The target is D-glycero-beta-D-manno-heptose-1,7-bisphosphate 7-phosphatase from Helicobacter pylori. The site is a patch of loops and neighboring helices, and the binder is a 115-residue nanobody.

Target sequence: MNTNKALFLDRDGIINIDKGYVSQKEDFEFQKGIFELLKHAKSLGYKLLLITNQSGINRGYYTLKDFEQLTQYLQESLFKELGFNLDGIYFCRHAPEENCACRKPKPSLILQAAKEHQICLEQSFMIGDKESDMLAGLNAKVKNNLLLIQNPLKTPHSWIQCKDFKEMIDLIK

Starting nanobody: QLQLVESGGGLVQAGGSMRLSCAASRNIADFLVGWHRQAPGKQRELVAKIFDEHETYADSVKGRFTISRDNTKNTVYLQMNSLKVEDTAVYYCAAIDLELDYEYWGQGTQVTVSS

Co-folded model of the target and the binder:
Amino acid sequence: MNTNKALFLDRDGIINIDKGYVSQKEDFEFQKGIFELLKHAKSLGYKLLLITNQSGINRGYYTLKDFEQLTQYLQESLFKELGFNLDGIYFCRHAPEENCACRKPKPSLILQAAKEHQICLEQSFMIGDKESDMLAGLNAKVKNNLLLIQNPLKTPHSWIQCKDFKEMIDLIK
Amino acid sequence: QLQLVESGGGLVQAGGSMRLSCAASRNIADFLVGWHRQAPGKQRELVAKIFDEHETYADSVKGRFTISRDNTKNTVYLQMNSLKVEDTAVYYCAAIDLELDYEYWGQGTQVTVSS
């Protein structure tokens, strides 16, 4: 029975500024407008579920412990700022050449999160800043896929392009 | 399809300075570029990385090494100051297209710090 709706979120480029393999709290900087987006989704009853590719772990740029410590910092910071935090954290540590089952654009982390949180994907949103995020959402059958992109692409695509989080807030009802 | 060539290595006395260059065969302004090093008998380790304007350093080199780039020359630099014998290693340049998650490596350049 899938009674919940979710906002599936990428981390780098959505939650935080993507500074390339961000692994230390000293480098972690929240995106402008992200708190307003999270408050909006939470106020409407969405589960907040992080889906992130972390190939820096298996490529040796940082460790699983580094990722876990940064994730704890993220959750504590959200709670301090908002009074709530993310409902689930799902990640893939693999580089593309490892041919794993979990790396976006594969849908398996989204499907795992949906099963564990009893998510109705047809009432849910995926937001990201990369094509692999949009494809992961489509492959999982997430109804609404929103791409954060300042310079919209003119090629045909199956997702909605948003220039900022304000446009996303207007779409998430 | 991307080639990286390191240069600038050699022998230097402890306390000295050296600048390494990583020349790319095409534009890498949107790539993450990392300098790595491998001392004899040790695992390769990240020394410094740069993505856009954001620089990150290993603790062992903070305050002594500076990574920078010149996008008009498709080149990334590692300025190494206050060199120590333990900085002796082969230094490698790596460039990563983070959108495609695709990694390219150079051949390496030897840095030897004498006491």

All structures and outcomes here are computed, so experiments might tell a different story. Numbering is sequential along each chain, with no antibody scheme.

At the start, binder L32, I96 and L98 gather around target Y21, while framework residues H36 and L46 meet target Y61. In CDR2, K49 hydrogen-bonds to the backbone of target G20. In CDR3, D101 and E103 form salt bridges with target R59.

## Candidate 1: H54Y and E103M

Binder H54 rests against target K19, while E103 pairs with target R59 but lies near the like-charged target E97. Replacing both is predicted to leave binding about the same, so the starting design stays.

Y54 reaches target I17 as well as K19, M103 contacts target Y61, and binder E99 gains a hydrogen bond to the backbone of target E131. These gains may simply offset the lost salt bridge.

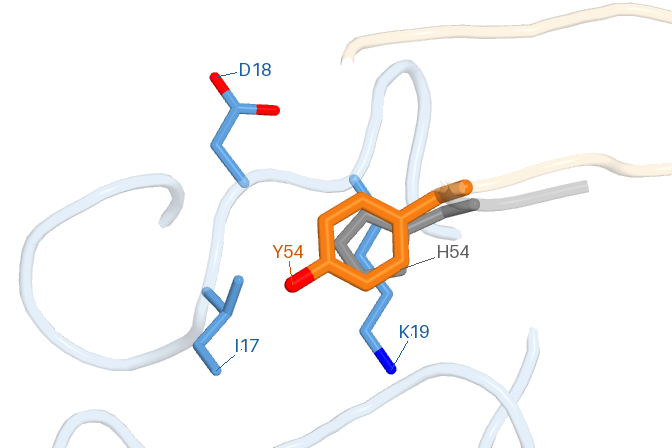
H54Y beside target I17, D18 and K19, with the old side chain gray, the new one orange and target residues blue. The close-ups each come from a single predicted structure, whose polar contacts are dashed; the text follows the consensus of the predictions, so the two can differ.

## Candidate 2: D101T and Y102D

Binder D101 hydrogen-bonds to target S55 and forms salt bridges with target R59 and R103, while its neighbor Y102 only grazes R59. Predicted binding is essentially unchanged, and neither replacement is kept.

T101 retains the backbone hydrogen bond to target R59 and contact with target P96, but loses the carboxylate's interactions. New hydrogen bonds from binder E99 to target R103 and S132 may compensate.

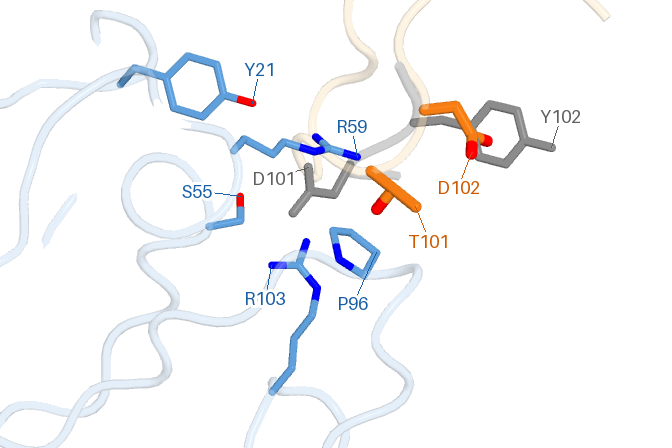
D101T and Y102D with target Y21, S55, R59, P96 and R103.

## Candidate 3: H54Y and T56N

In CDR2, H54 contacts target K19 and T56 just brushes target D27. This pair is predicted to improve binding and gives the best design so far.

Y54 stays against K19, and N56 now hydrogen-bonds to D27. The amide plausibly reaches the carboxylate better than threonine's hydroxyl does, although neither replacement is tested alone.

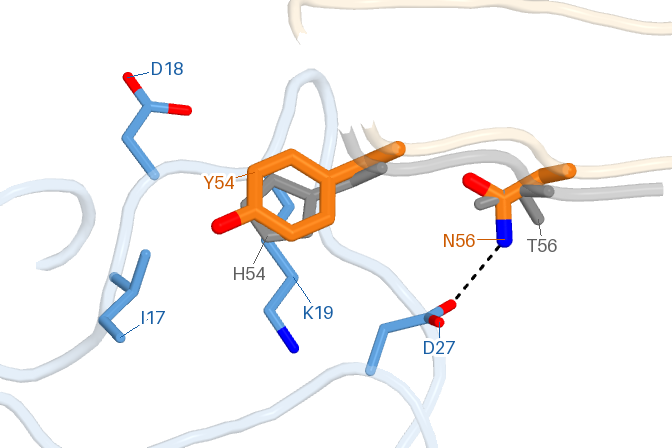
H54Y and T56N with target I17, D18, K19 and D27.

## Candidate 4: E55I and E103M

E55 in CDR2 has no lasting contact with the target, and binder E103 still pairs with target R59. The replacements make little difference to predicted binding, so candidate 3 stays.

I55 finds no partner either, while M103 lies against target R59 and Y61. Nonpolar contact seems a roughly even trade for the salt bridge here.

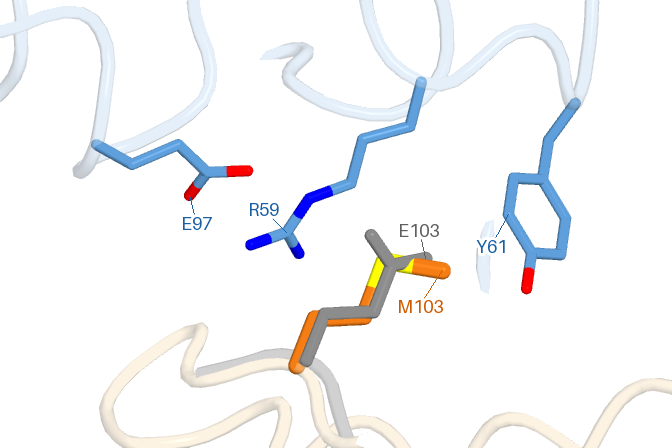
E103M with target R59, Y61 and E97.

## Candidate 5: F51Y and L100V

F51 in CDR2 covers target K19 and G20, and L100 in CDR3 skims target P96. The pair is predicted to impair binding severely and is dropped.

The nanobody can no longer be placed reliably on the target, so there are no trustworthy contacts to explain why such modest changes cost so much.

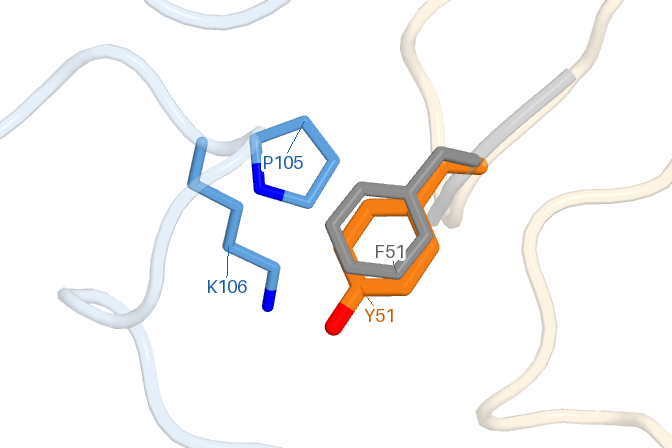
F51Y with target P105 and K106, the old binder overlaid on the new pose.

## Candidate 6: Y102E

Binder Y102 sits in CDR3, in marginal contact with target R59. Glutamate here is predicted to diminish binding sharply, and candidate 3 remains the best design so far.

An acid near an arginine looks attractive on paper, but the modelled complex has no dependable arrangement, leaving the cause unclear.

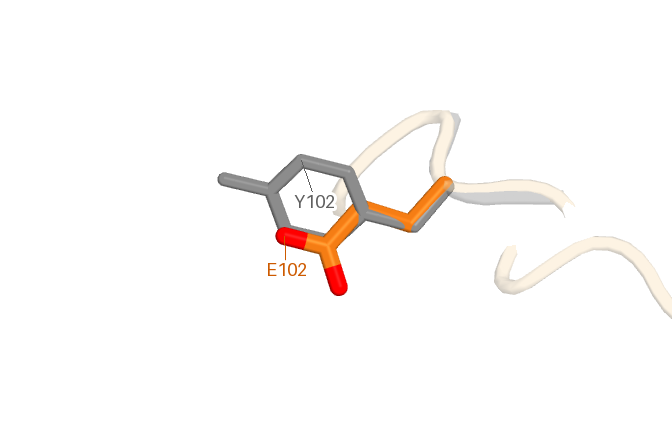
Y102E, the old binder overlaid on the new pose, with no target residue near enough to draw.

## Candidate 7: L32Y and E103Y

L32 in CDR1 nestles against target G20, Y21 and Y61, and binder E103 pairs with target R59. Tyrosines at both positions are predicted to impair binding greatly and are discarded.

The binding geometry becomes uncertain. A ring may be too bulky for the space around L32, but the effects of the two replacements cannot be separated.

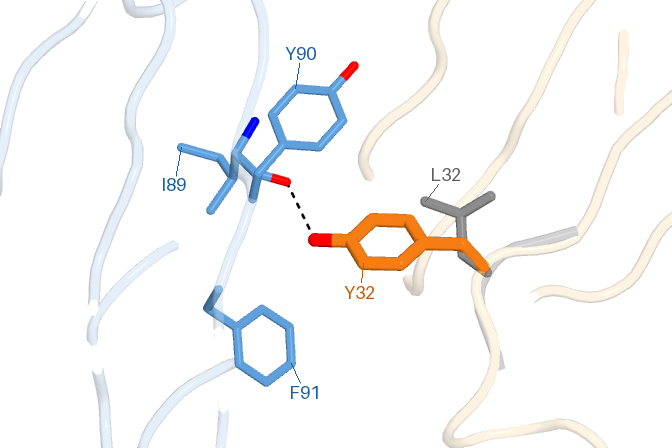
L32Y with target I89, Y90 and F91, the old binder overlaid on the new pose.

## Candidate 8: F51Y, E99R, L100V and E103M

Binder F51 lies over target K19 and G20. In CDR3, E99 contacts target K130, L100 grazes target P96, and E103 pairs with target R59. Together the replacements are predicted to boost binding greatly, and all four carry forward.

Y51 keeps the same partners, R99 and V100 only brush theirs, and M103 rests on target R59 and Y61. Since F51Y and L100V fare badly in candidate 5, the difference lies in adding E99R and E103M. Removing the acid near target E97 may help, though E103M brings no gain in earlier combinations. The contacts do not explain the size of the improvement.

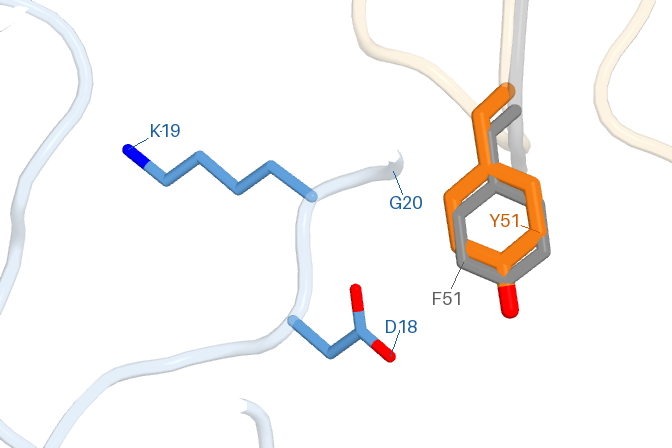
F51Y with target D18, K19 and G20.

## Candidate 9: L98Y

L98 in CDR3 leans on the ring of target Y21. Tyrosine is predicted to diminish binding, so candidate 8 stays.

Y98 actually touches more of the target, meeting D18, G20 and Y21 and hydrogen-bonding to D18 and the Y21 backbone. Burying a polar group means stripping away its water, and the new bonds may not repay that cost.

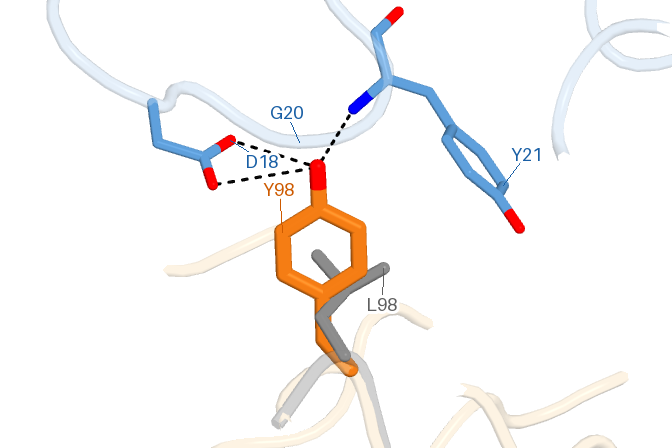
L98Y with target D18, G20 and Y21.

## Candidate 10: Y54Q and R99Q

Binder Y54 lies against target K19, while R99 has only a glancing contact with target K130. The two glutamines are predicted to impair binding markedly and are not kept.

Q54 still touches K19 and adds a hydrogen bond to target D27, while Q99 remains peripheral. Losing the ring against lysine's aliphatic stem, the positive charge at 99, or both could be responsible.

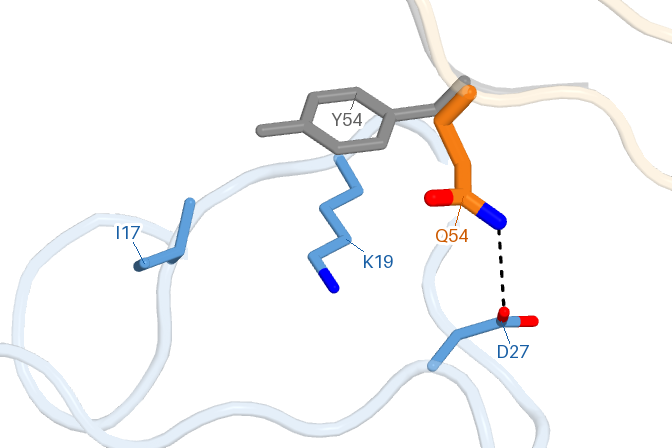
Y54Q with target I17, K19 and D27.

## Candidate 11: K49Q and Y51D

Binder K49 hydrogen-bonds to the target G20 backbone and touches target Y61, while Y51 covers target K19 and G20. This pair is predicted to diminish binding drastically, leaving candidate 8 in place.

No reliable bound arrangement emerges. Removing both the amine and the ring plausibly undermines CDR2's hold on this target loop.

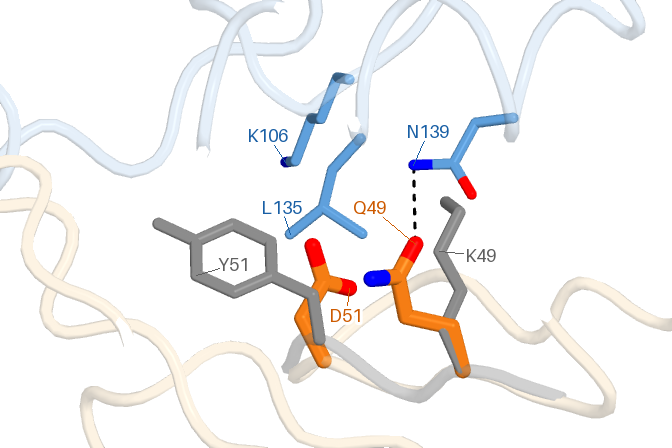
K49Q and Y51D with target K106, L135 and N139, the old binder overlaid on the new pose.

## Candidate 12: F31Y and Y102E

F31 in CDR1 makes no persistent target contact, and binder Y102 skims target R59. The combination is predicted to improve binding and becomes the best design so far.

Y31 still has no partner and E102 only skims R59, so the contacts offer no explanation. Y102E alone is very damaging in candidate 6, which suggests that its effect depends on F31Y or on the replacements adopted in candidate 8.

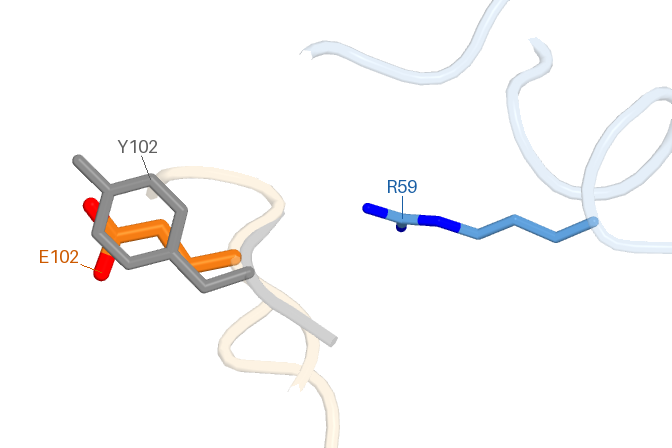
Y102E with target R59.

## Candidate 13: D52Y

D52 in CDR2 follows binder Y51 but has no consistent target contact of its own. Tyrosine is predicted to boost binding slightly and is kept.

Y52 does not engage the target steadily either. Any benefit is probably indirect, perhaps through loop shape or the removal of a negative charge.

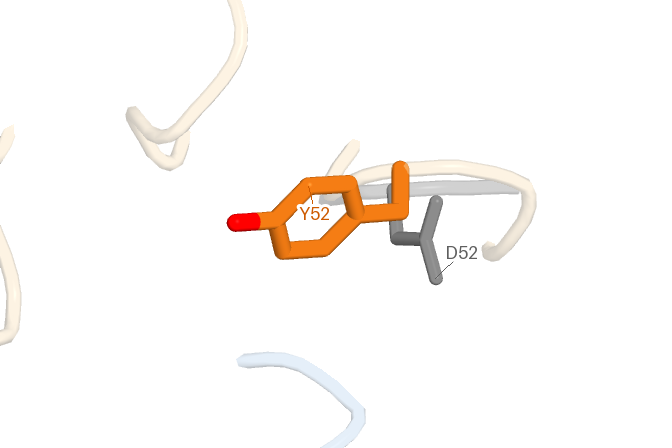
D52Y, with no target residue near enough to draw.

## Candidate 14: Y51N and R99E

Binder Y51 now spans target D18, K19 and G20, and R99 grazes target K130. The replacements are predicted to impair binding heavily, so candidate 13 stays.

N51 hydrogen-bonds to the K19 backbone but loses D18 and G20, and binder L98 loses contact with target Y21. E99 remains marginal. A small amide seems a poor substitute for a broad ring, although the charge reversal may also contribute.

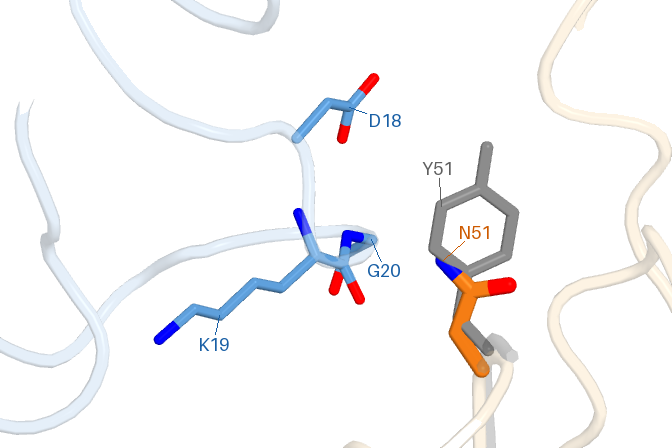
Y51N with target D18, K19 and G20.

## Candidate 15: Y52K, E55I, R99E and M103E

Binder Y52 and E55 lack regular target partners, R99 brushes target K130, and M103 rests on target R59 and Y61. This set is predicted to diminish binding and is dropped.

K52, I55 and E99 gain no contacts. E103 restores the salt bridge to R59, but gives up Y61 and again lies near target E97. That repulsion is one possible cause among four simultaneous changes.

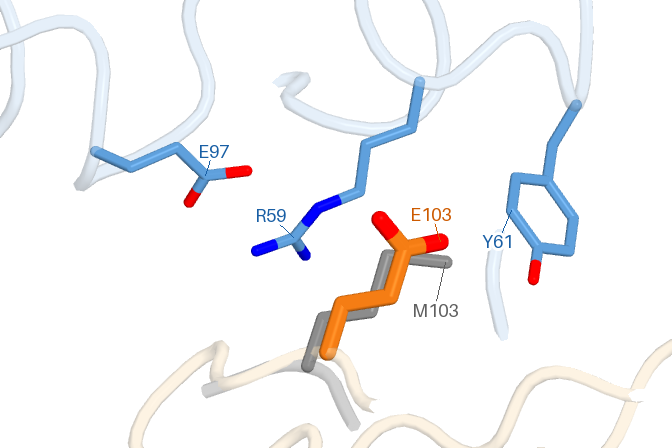
M103E with target R59, Y61 and E97.

## Candidate 16: L98Q and V100L

In CDR3, L98 contacts target Y21 and V100 lightly touches target P96. The pair is predicted to impair binding, and neither carries forward.

Q98 trades the Y21 contact for a hydrogen bond to target D18, while L100 stays peripheral. As in candidate 9, bonding to D18 brings no net gain, suggesting that simple hydrophobic contact suits position 98 better.

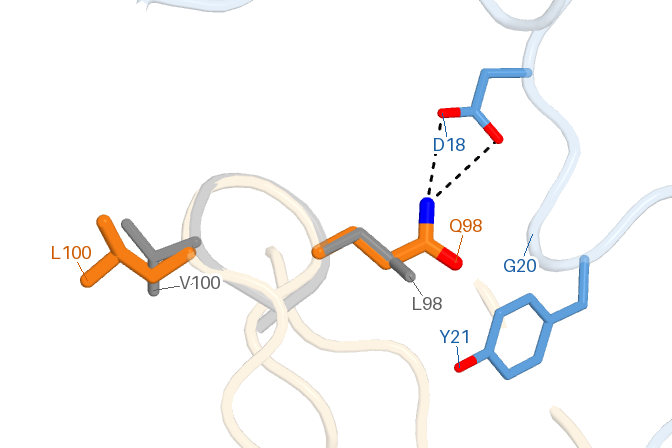
L98Q and V100L with target D18, G20 and Y21.

## Candidate 17: V100I

Binder V100 sits at the edge of the interface, just reaching target P96. Isoleucine is predicted to leave binding much as it is, so valine stays.

I100 makes no lasting target contact, consistent with a position that contributes little directly.

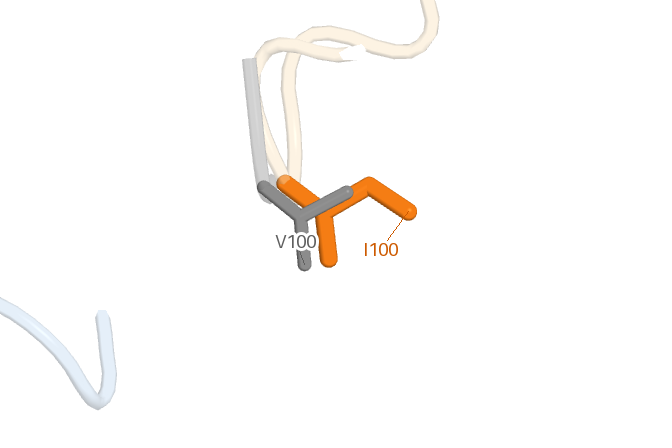
V100I, with no target residue near enough to draw.

## Candidate 18: K49R and E102D

Binder K49 bonds to the target G20 backbone and lies against target Y61, while E102 grazes target R59. These charge-preserving replacements are predicted to diminish binding strongly and are rejected.

R49 hydrogen-bonds to the backbones of target G20 and Y21 and contacts Y21 and Y61, while the shorter D102 loses touch with R59. The contacts do not explain so large a loss, though the bulkier arginine may be costly to accommodate.

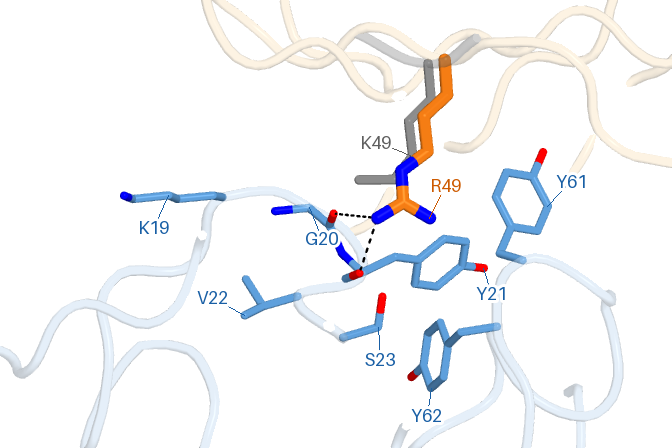
K49R with target K19, G20, Y21, V22, S23, Y61 and Y62.

## What this target wants from a binder

The best design overall is candidate 13, which carries F31Y, F51Y, D52Y, H54Y, T56N, E99R, L100V, Y102E and E103M. It is predicted to bind far better than the starting nanobody, and its interface is modelled with confidence.

Final sequence: QLQLVESGGGLVQAGGSMRLSCAASRNIADYLVGWHRQAPGKQRELVAKIYYEYENYADSVKGRFTISRDNTKNTVYLQMNSLKVEDTAVYYCAAIDLRVDEMYWGQGTQVTVSS

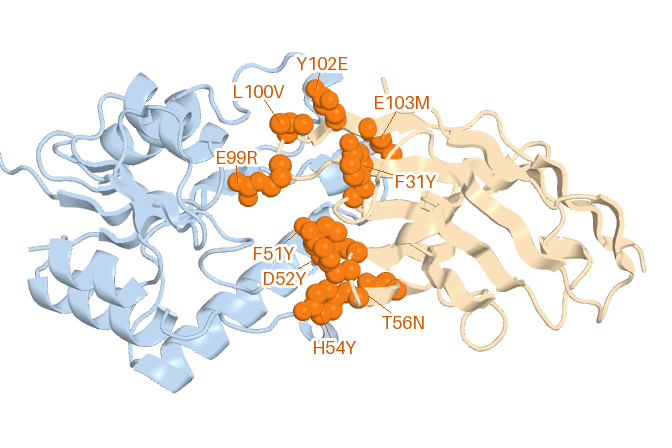
The whole final complex, with the target pale blue, the binder pale orange and side chains that differ from the start as orange spheres.

The predictions favor a binder that covers the target loop from D18 to Y21 while also engaging target R59 and Y61. In CDR2, that means lysine at 49 for the loop's backbone, aromatic rings at 51 and 54 around target K19, and asparagine at 56 for target D27. Aliphatic binder residues L32, I96 and L98 surround target Y21, while binder H36 and L46, never varied, meet target Y61.

In CDR3, the favored design keeps D101 against target S55, R59 and R103, although threonine is tolerated in one pairing. Methionine at binder 103 touches target R59 and Y61 without placing an acid near target E97. Binder Y31, Y52, R99, V100 and E102 accompany predicted gains with little direct contact, so they may not transfer to another design.

The predictions argue against tyrosine or glutamine at binder 98. On the evidence of combined replacements, they also disfavor nonaromatic polar residues at 51 and 54, tyrosine at 32, and replacing K49 or R99. An extra hydrogen bond is not enough reason to keep a replacement here, since several candidates gain one and still lose predicted binding.